# Mutating a nanobody against an ArsR family transcriptional regulator

The target is an ArsR family transcriptional regulator from Ferrovibrio, possibly a single domain of it.

Target sequence: MSSFDQTIAEHRRLAILRVLTKAPGHSANCSLLTDATNHLGVAGTRDQVRGDMRWLSDQGLVTLEELRHLLVARITQAGVDVAGGLSRRDGVKKPSPADSL

Starting nanobody, numbered sequentially along the chain: EVQLVESGGGLVQPGGSLRLSCTASGMVSRVLEMGWYRQAPGNQRELAATITLFGYTTYADSVKGRFTISRDKNTVYLQMNSLKPEDTAVYYCHLEKLERVDLVVNYWGQGTQVTVSS

A model of the two together, with the target as the first chain:
């Protein structure tokens, strides 16, 4: 139960970081992140994505801004390094080795 | 598995235009980014233009203002205007996707030759 939920959250956190690297200005609001991660096959509710965004911010992997009713995340360099596998963070799924460009 | 098929390359005069297209087929899902890379003889393959799942575009400085990338579903286009001899290269279509939740994979086309004669 908890282990499975932690595994899903770890994958969702990795997906969030990856989506942010593809967004203009490396930032996106929680609604867009929820839509994008679900489109990429990593399920999550808006509340779960907001929770992951706050968790990622606590780890220094994103910065947060709340504008009116939307939570906005911007990925930090530390977040980029974790998403690319250059560093590890417990709580974020380790990316599998990627093919070279 | 994804297969990329390029078309639109050829021989053109300096100042001319070409339009490259690349169609992805097969298991085309979870696409993060598509783009065009090029490689001149004796050089490393370099980015020319990319477009992300958000429609955000990035261009090499050498082609800004002359090349335009666009995407319609599984097809990506590169409109190349004001071509210069320095643009002569093999142009490769690229697609980046999630194969699994934790695995990003990259696919490459076979390449299409663009030659700008001078």
């Amino acid at each position: 139960m908890s282990s499975f939920d932690q595994t899903i959250a770890e994958h969702r956190r990795l997906a969030i970081l990856r989506v942010l690297t593809k967004a203009p200005g490396h930032s996106a609001n929680c609604s867009l992140l929820t839509d994008a991660t679900n489109h990429l096959g990593v399920a999550g509710t808006r509340d779960q994505v907001r929770g992951d965004m706050r968790w990622l911010s606590d780890q220094g992997l994103v910065t947060l801004e709340e504008l009116r009713h939307l939570l906005v995340a911007r990925i930090t360099q530390a977040g980029v390094d974790v998403a690319g596998g250059l560093s590890r963070r417990d709580g974020v799924k380790k990316p599998s080795p990627a093919d070279s460009l | 598995e994804v297969q990329l098929v390029e078309s639109g390359g050829g021989l053109v005069q300096p100042g001319g235009s070409l339009r490259l297209s690349c169609t992805a087929s097969g298991m085309v899902s979870r696409v993060l980014e598509m783009g065009w890379y090029r490689q001149a003889p004796g050089n490393q393959r370099e980015l020319a233009a990319t477009i992300t799942l958000f429609g955000y575009t990035t261009y090499a400085d050498s082609v800004k203002g002359r090349f335009t990338i666009s995407r319609d579903k599984n097809t990506v286009y590169l409109q190349m205007n004001s071509l210069k001899p320095e643009d002569t290269a093999v142009y490769y279509c690229h697609l980046e996707k999630l194969e699994r939740v934790d695995l990003v994979v990259n696919y490459w086309g076979q390449g299409t030759q663009v030659t700008v004669s001078s």

All structures and binding effects described here are predicted by computation rather than measured.

## L103D

The predicted consequence of L103D is weaker binding. In the binder's CDR3, L103 rests against target S96. Aspartate keeps that contact and adds a hydrogen bond to the serine, so the contacts alone do not explain the loss. One possibility is that the new bond fails to repay the cost of pulling a charged group partly out of water. The starting design remains the incumbent, the best design so far.

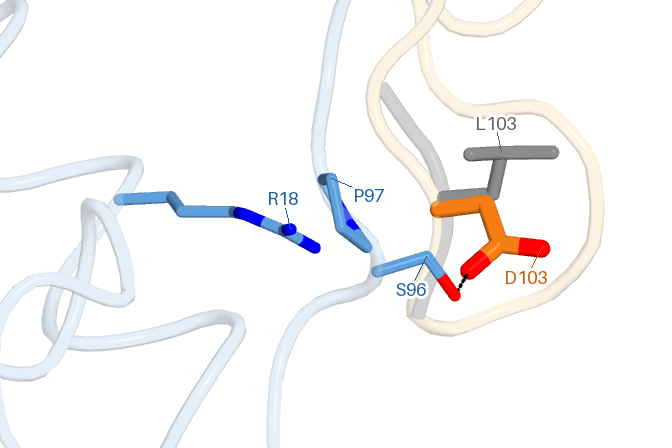
L103D near target R18, S96 and P97, with the old side chain in gray, the new one in orange and target residues in blue. Each close-up shows one of several predicted models, with close polar atoms joined by dashes; the description keeps to bonds found in a majority of the models.

## L32D, Y56F and V104F

The mutant carrying L32D, Y56F and V104F is predicted to bind far less tightly than the incumbent. Before mutation, binder L32 in CDR1 touches target L40, Y56 in CDR2 lies against target P24, and V104 in CDR3 meets target R18. The mutant yields no reliable pose, so its contacts cannot be read. A charge beside a leucine or a bulky ring in place of valine could each be disruptive, but this combination cannot assign the blame.

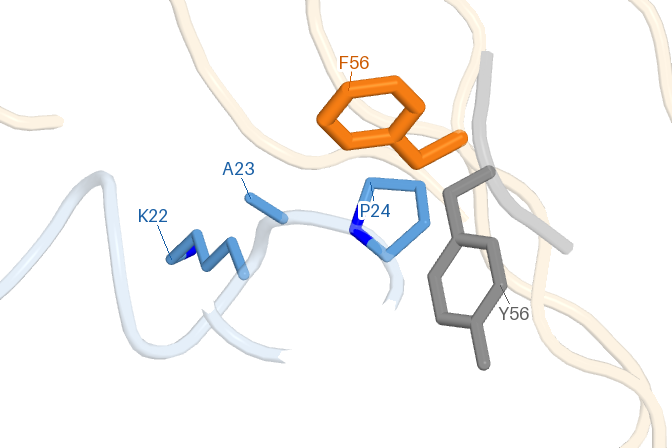
Y56F beside target K22, A23 and P24.

## R30Q, F54L and Y56F

Modeled together, R30Q, F54L and Y56F appear to impair binding. In CDR1, glutamine preserves the packing and hydrogen bond that R30 makes with target L40. F56 still meets target P24 and also reaches A23.

The larger change is at CDR2 position 54. Phenylalanine spreads across target V19, K22, A23, P24 and L32, whereas leucine touches only A36. The binder's neighboring T52 also loses its hydrogen bond to the backbone of target K22, and L53 moves from K22 to A36. Losing the broad aromatic surface is a plausible cause, though it is not isolated here.

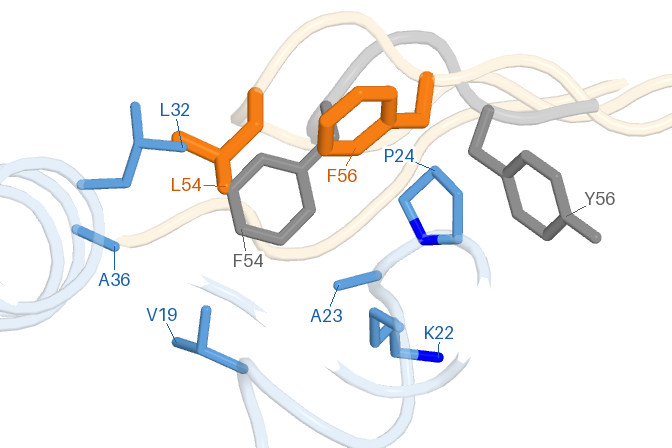
F54L and Y56F among target V19, K22, A23, P24, L32 and A36.

## D102Q

D102Q leaves the binder's predicted hold on the target about as it was. This CDR3 residue hydrogen-bonds through its backbone to target R18 and S96 and lies against K93, all of which glutamine retains. Only the additional bond from the aspartate to S96 disappears. Elsewhere, binder V101 gains contact with target A15, while H94 and W108 lose target L101. The negative charge at 102 seems dispensable in this setting, but with no gain the incumbent stays.

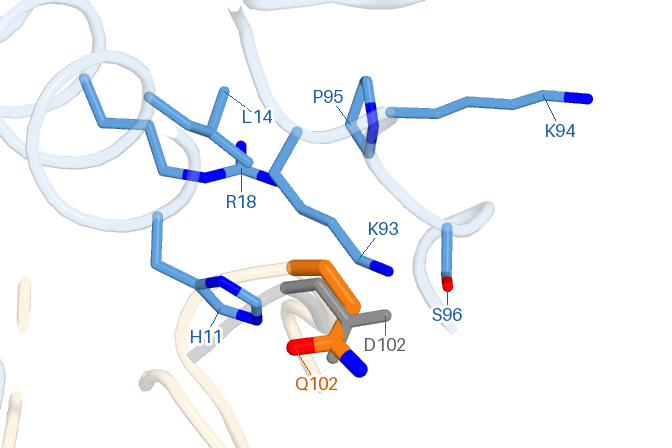
D102Q with target H11, R18, K93 and S96 nearby.

## V31I, T52S and Y56H

The computed result of V31I, T52S and Y56H is preserved binding. Binder residue 31 only grazes target L40, whether valine or isoleucine. S52 keeps threonine's packing and hydrogen bond at target K22, suggesting that the hydroxyl matters more than the methyl group. H56 covers target A23 as well as P24, and binder F54 extends to target A36. These modest additions bring no clear benefit, and the mutations are not carried forward.

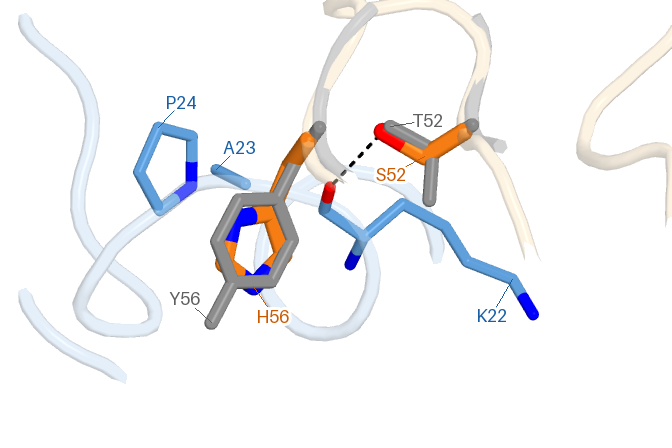
Y56H and T52S next to target K22, A23 and P24.

## R30M and V31I

With R30M and V31I, the binder is expected to bind less tightly than the incumbent. Methionine still lies against target L40, but it lacks the donor groups with which arginine bonds to that residue's backbone. I31 makes no lasting contact. Farther away, binder F54 loses target P24, and H94 and W108 lose target L101. The missing hydrogen bond may contribute, but two mutations and several scattered losses leave the cause open.

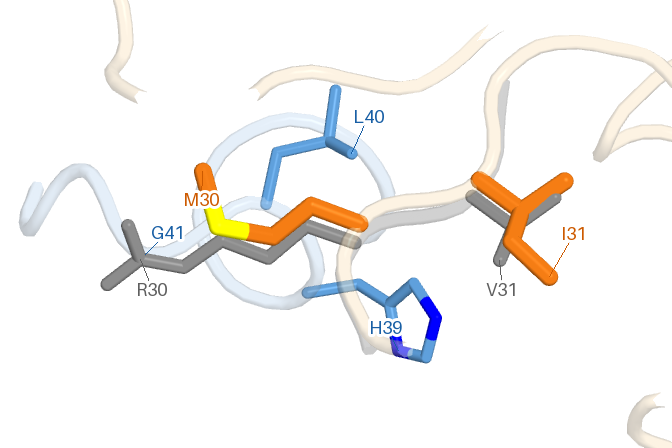
R30M and V31I beside target H39, L40 and G41.

## T52S, Y56H and V105R

The model now combines T52S, Y56H and V105R, and binding appears enhanced. As before, S52 holds target K22 and H56 covers A23 and P24, while binder F54 trades target P24 for A36. In CDR3, V105 has no persistent target contact, and its replacement just brushes target D99.

The same two CDR2 mutations are neutral alongside V31I, so the difference may lie in adding arginine, in keeping V31, or in both. A positive charge near an aspartate could help, although so slight a contact is thin evidence. This mutant becomes the incumbent, carrying all three mutations forward.

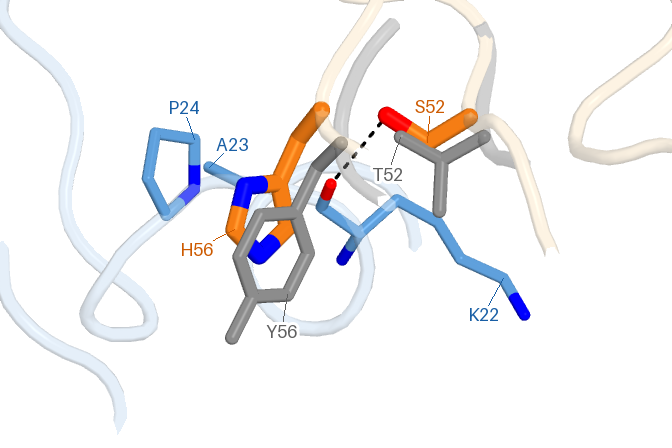
Y56H and T52S with target K22, A23 and P24.

## N106Y

N106Y loosens the predicted hold on the target relative to the new incumbent. At the end of CDR3, N106 touches target L101. Tyrosine instead lies against target A98 and forms backbone-to-backbone hydrogen bonds with D99 and L101, while binder R105 and Y107 also reach target L101.

There are losses elsewhere: binder R30 gives up its hydrogen bond to target L40, L53 leaves that same leucine, and H94 leaves target L101. Accommodating the ring may shift the binder, so that local gains are paid for across the interface. N106 stays.

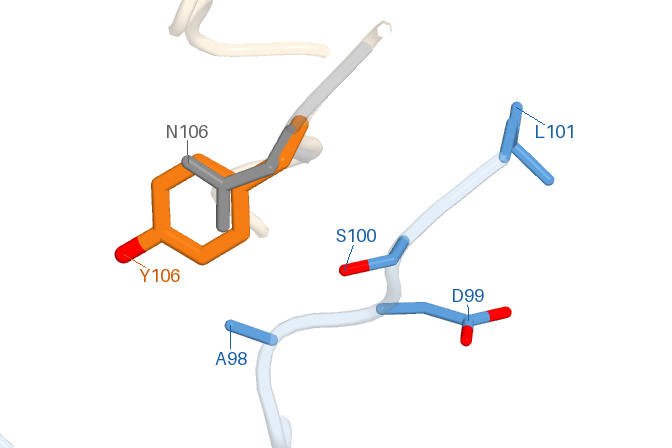
N106Y alongside target A98, D99, S100 and L101.

## V31I, F54G and D102L

The predicted effect of V31I, F54G and D102L is greatly weakened binding. No dependable pose emerges. In the incumbent, V31 scarcely reaches target L40, D102 sits by target R18, K93 and S96, and F54 covers target V19, K22, A23, L32 and A36. Glycine removes that entire ring and makes the loop more flexible. It is the leading suspect, though the other two mutations cannot be cleared.

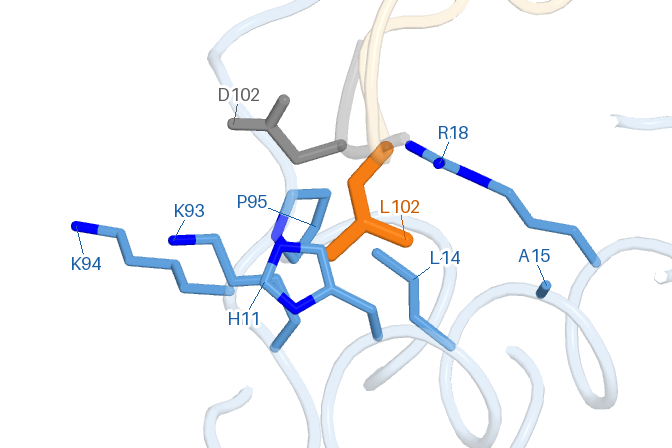
D102L, laid onto the earlier design's pose, near target H11, L14, R18 and K93.

## L53I, D102Y and R105K

The L53I, D102Y and R105K mutant is computed to bind much less tightly than the incumbent. Binder L53 normally touches target K22 and L40, D102 bonds to target R18 and S96, and R105 grazes target D99. The mutations move a branch point closer to the backbone, introduce a large ring and exchange one positive group for another. With no trustworthy pose for the mutant, the contacts cannot show which change is harmful.

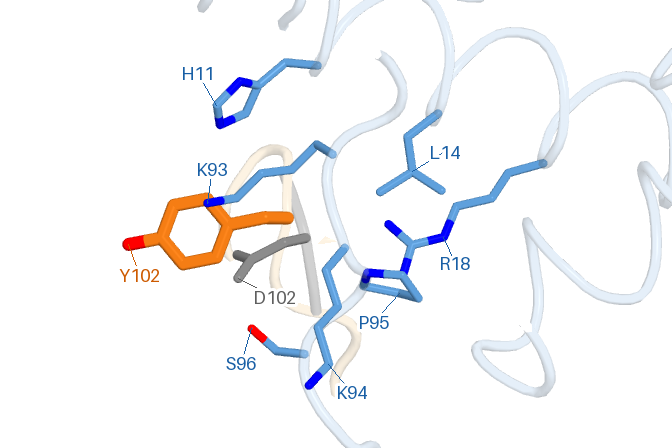
D102Y with target H11, R18, K93 and S96.

## L98Y and V101S

When L98Y and V101S are modeled, binding appears to improve. In the incumbent's CDR3, L98 touches only target R18. Tyrosine hydrogen-bonds to R18 and packs against R18, L40 and V42, a good match for a ring with a polar tip. The smaller S101 keeps target V42 but gives up valine's contact with H11 and its backbone bond to R18.

Binder D102 now meets target H11, losing K93 and its own backbone bond to R18. Binder R30 loses its bond to target L40, which therefore seems not to be essential. Tyrosine's wider reach may drive the gain, perhaps with serine making room, but neither is tested alone. Both mutations enter the incumbent.

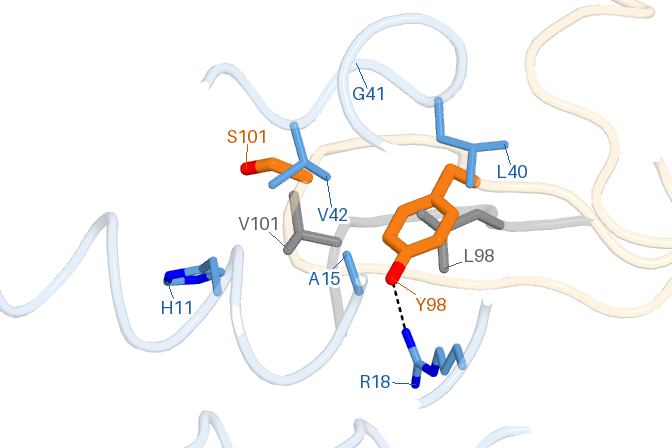
L98Y and V101S among target H11, A15, R18, L40, G41 and V42.

## S52N and D102N

S52N with D102N leaves the predicted grip far looser than the incumbent's. N52 keeps the hydrogen bond to the backbone of target K22 but no longer packs against that residue. Binder E33 also loses packing with K22, H56 loses target A23, and F54 shifts from target A36 to P24. In CDR3, N102 exchanges contact with target H11 for a backbone bond to R18. Asparagine may be too large for position 52, unsettling the fit around the lysine, though D102N could share the blame.

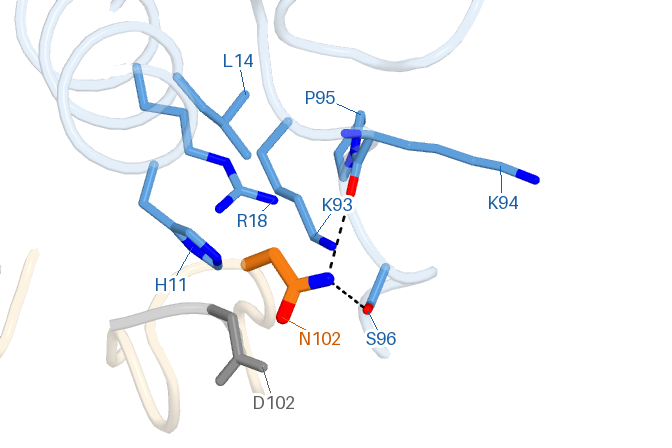
D102N near target H11, R18, K93 and S96.

## L32D

On its own, L32D is predicted to weaken binding sharply. Binder L32 makes a nonpolar contact with target L40, and with aspartate in its place no credible pose is found. A carboxylate against a leucine would lose water without gaining a partner, which probably explains the result. This mutation may also be enough to account for the earlier loss with L32D, Y56F and V104F.

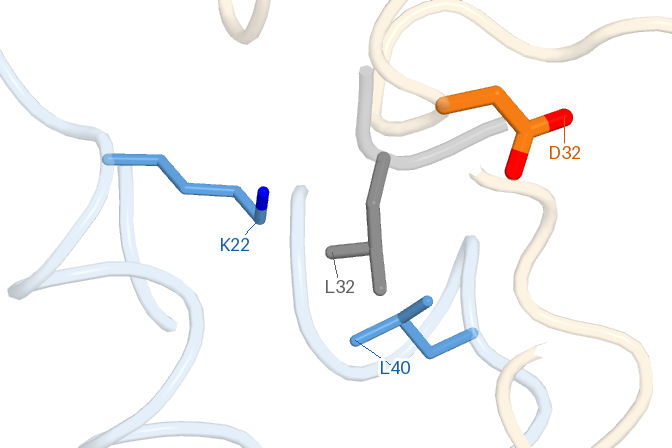
Binder mutation L32D near target K22 and L40.

## D102Y

The D102Y single mutant is expected to bind more tightly than the incumbent. Aspartate touches only target H11, whereas tyrosine lies against both H11 and I8, plausibly covering more of that helix with its flat ring. Binder Y98 gains target A15, while S101 loses target V42.

The same mutation is part of a large loss when combined with L53I and R105K. Those partners may be responsible, or the ring may fit only once L98Y and V101S have reshaped the loop. D102Y joins the incumbent.

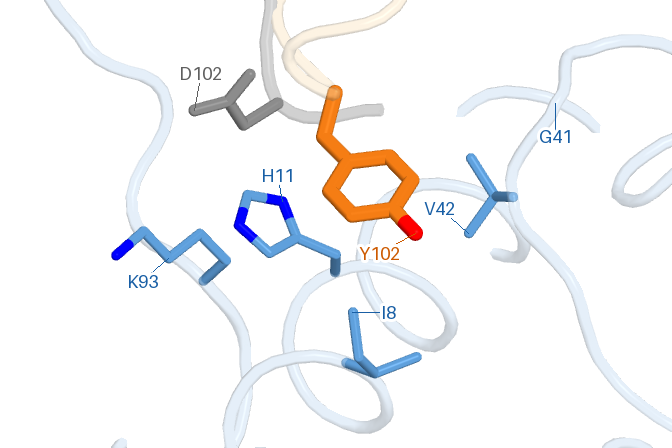
D102Y with target I8, H11, G41, V42 and K93.

## F54Y

Modeling F54Y indicates impaired binding. Tyrosine keeps contact with target L32 and A36 but loses V19, K22 and A23. The binder's L53 also leaves target K22, although the binder's L32 now reaches it. The only chemical addition is a hydroxyl, which seems to displace the ring from a snug, largely nonpolar site. F54 is retained.

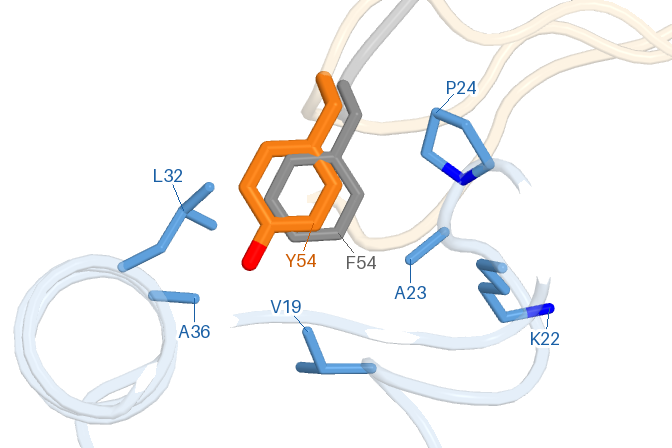
F54Y among target V19, K22, A23, P24, L32 and A36.

## F54E and N106Y

F54E and N106Y leave the computed hold on the target much looser. The mutant has no convincing pose. Glutamate replaces the ring that covers target V19, A23, L32 and A36 with a charge, and tyrosine replaces an asparagine that, in this incumbent, bonds to the backbone of target D99. Both positions have already proved sensitive to single mutations in the predictions, so both may contribute.

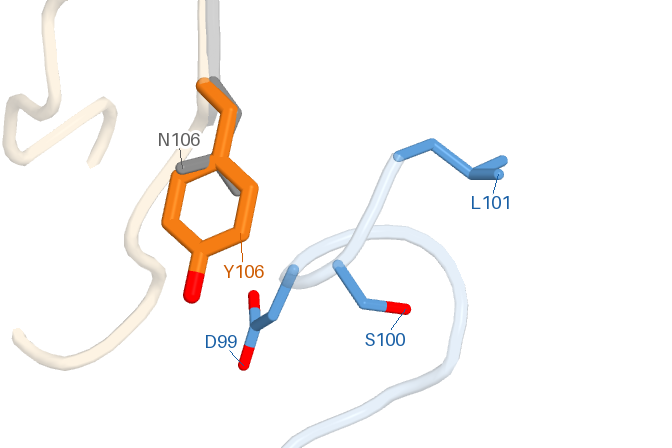
N106Y, laid onto the earlier design's pose, beside target D99, S100 and L101.

## What the target wants from a binder

The best design overall carries T52S, Y56H, L98Y, V101S, D102Y and V105R. It is predicted to bind far better than the starting nanobody, with a confidently modeled interface.

Final sequence: EVQLVESGGGLVQPGGSLRLSCTASGMVSRVLEMGWYRQAPGNQRELAATISLFGHTTYADSVKGRFTISRDKNTVYLQMNSLKPEDTAVYYCHLEKYERSYLVRNYWGQGTQVTVSS

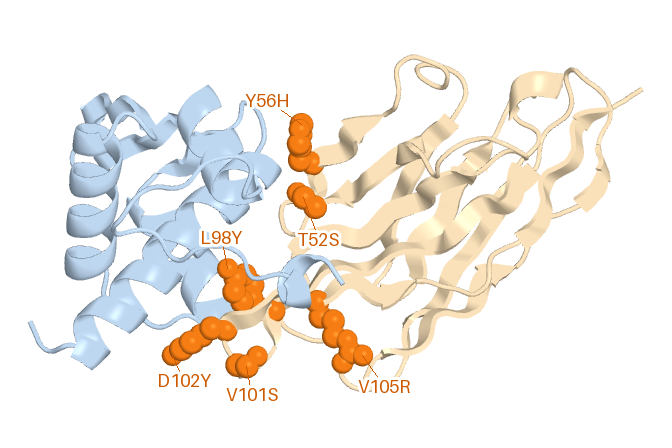
The whole final complex, with the target in pale blue, the binder in pale orange and side chains that differ from the start as orange spheres.

The predictions favor nonpolar side chains on two target patches. Binder F54 covers target V19, A23, L32 and A36, and every mutant that replaces it fares worse. Target L40 is met by binder L32, L53 and the long side chain of R30.

Target K22 is surrounded by polar partners: salt bridges from binder E33 and E96, neither tested by mutation, and a hydrogen bond to its backbone from a small hydroxyl residue at 52. Nearby, a ring at binder position 56 covers target A23 and P24.

In CDR3, the predictions favor two tyrosines. Y98, introduced with S101, bonds to target R18 and spans A15, L40 and V42, while Y102 in that setting covers target I8 and H11. Binder V104 packs against target R18, and V104 and N106 both bond to target D99.

The modeled results argue against aspartate at binder positions 32 and 103, tyrosine at 106, and smaller or more polar residues at 54. They also caution against judging a mutation by its own new contacts, since an added hydrogen bond can accompany weaker predicted binding.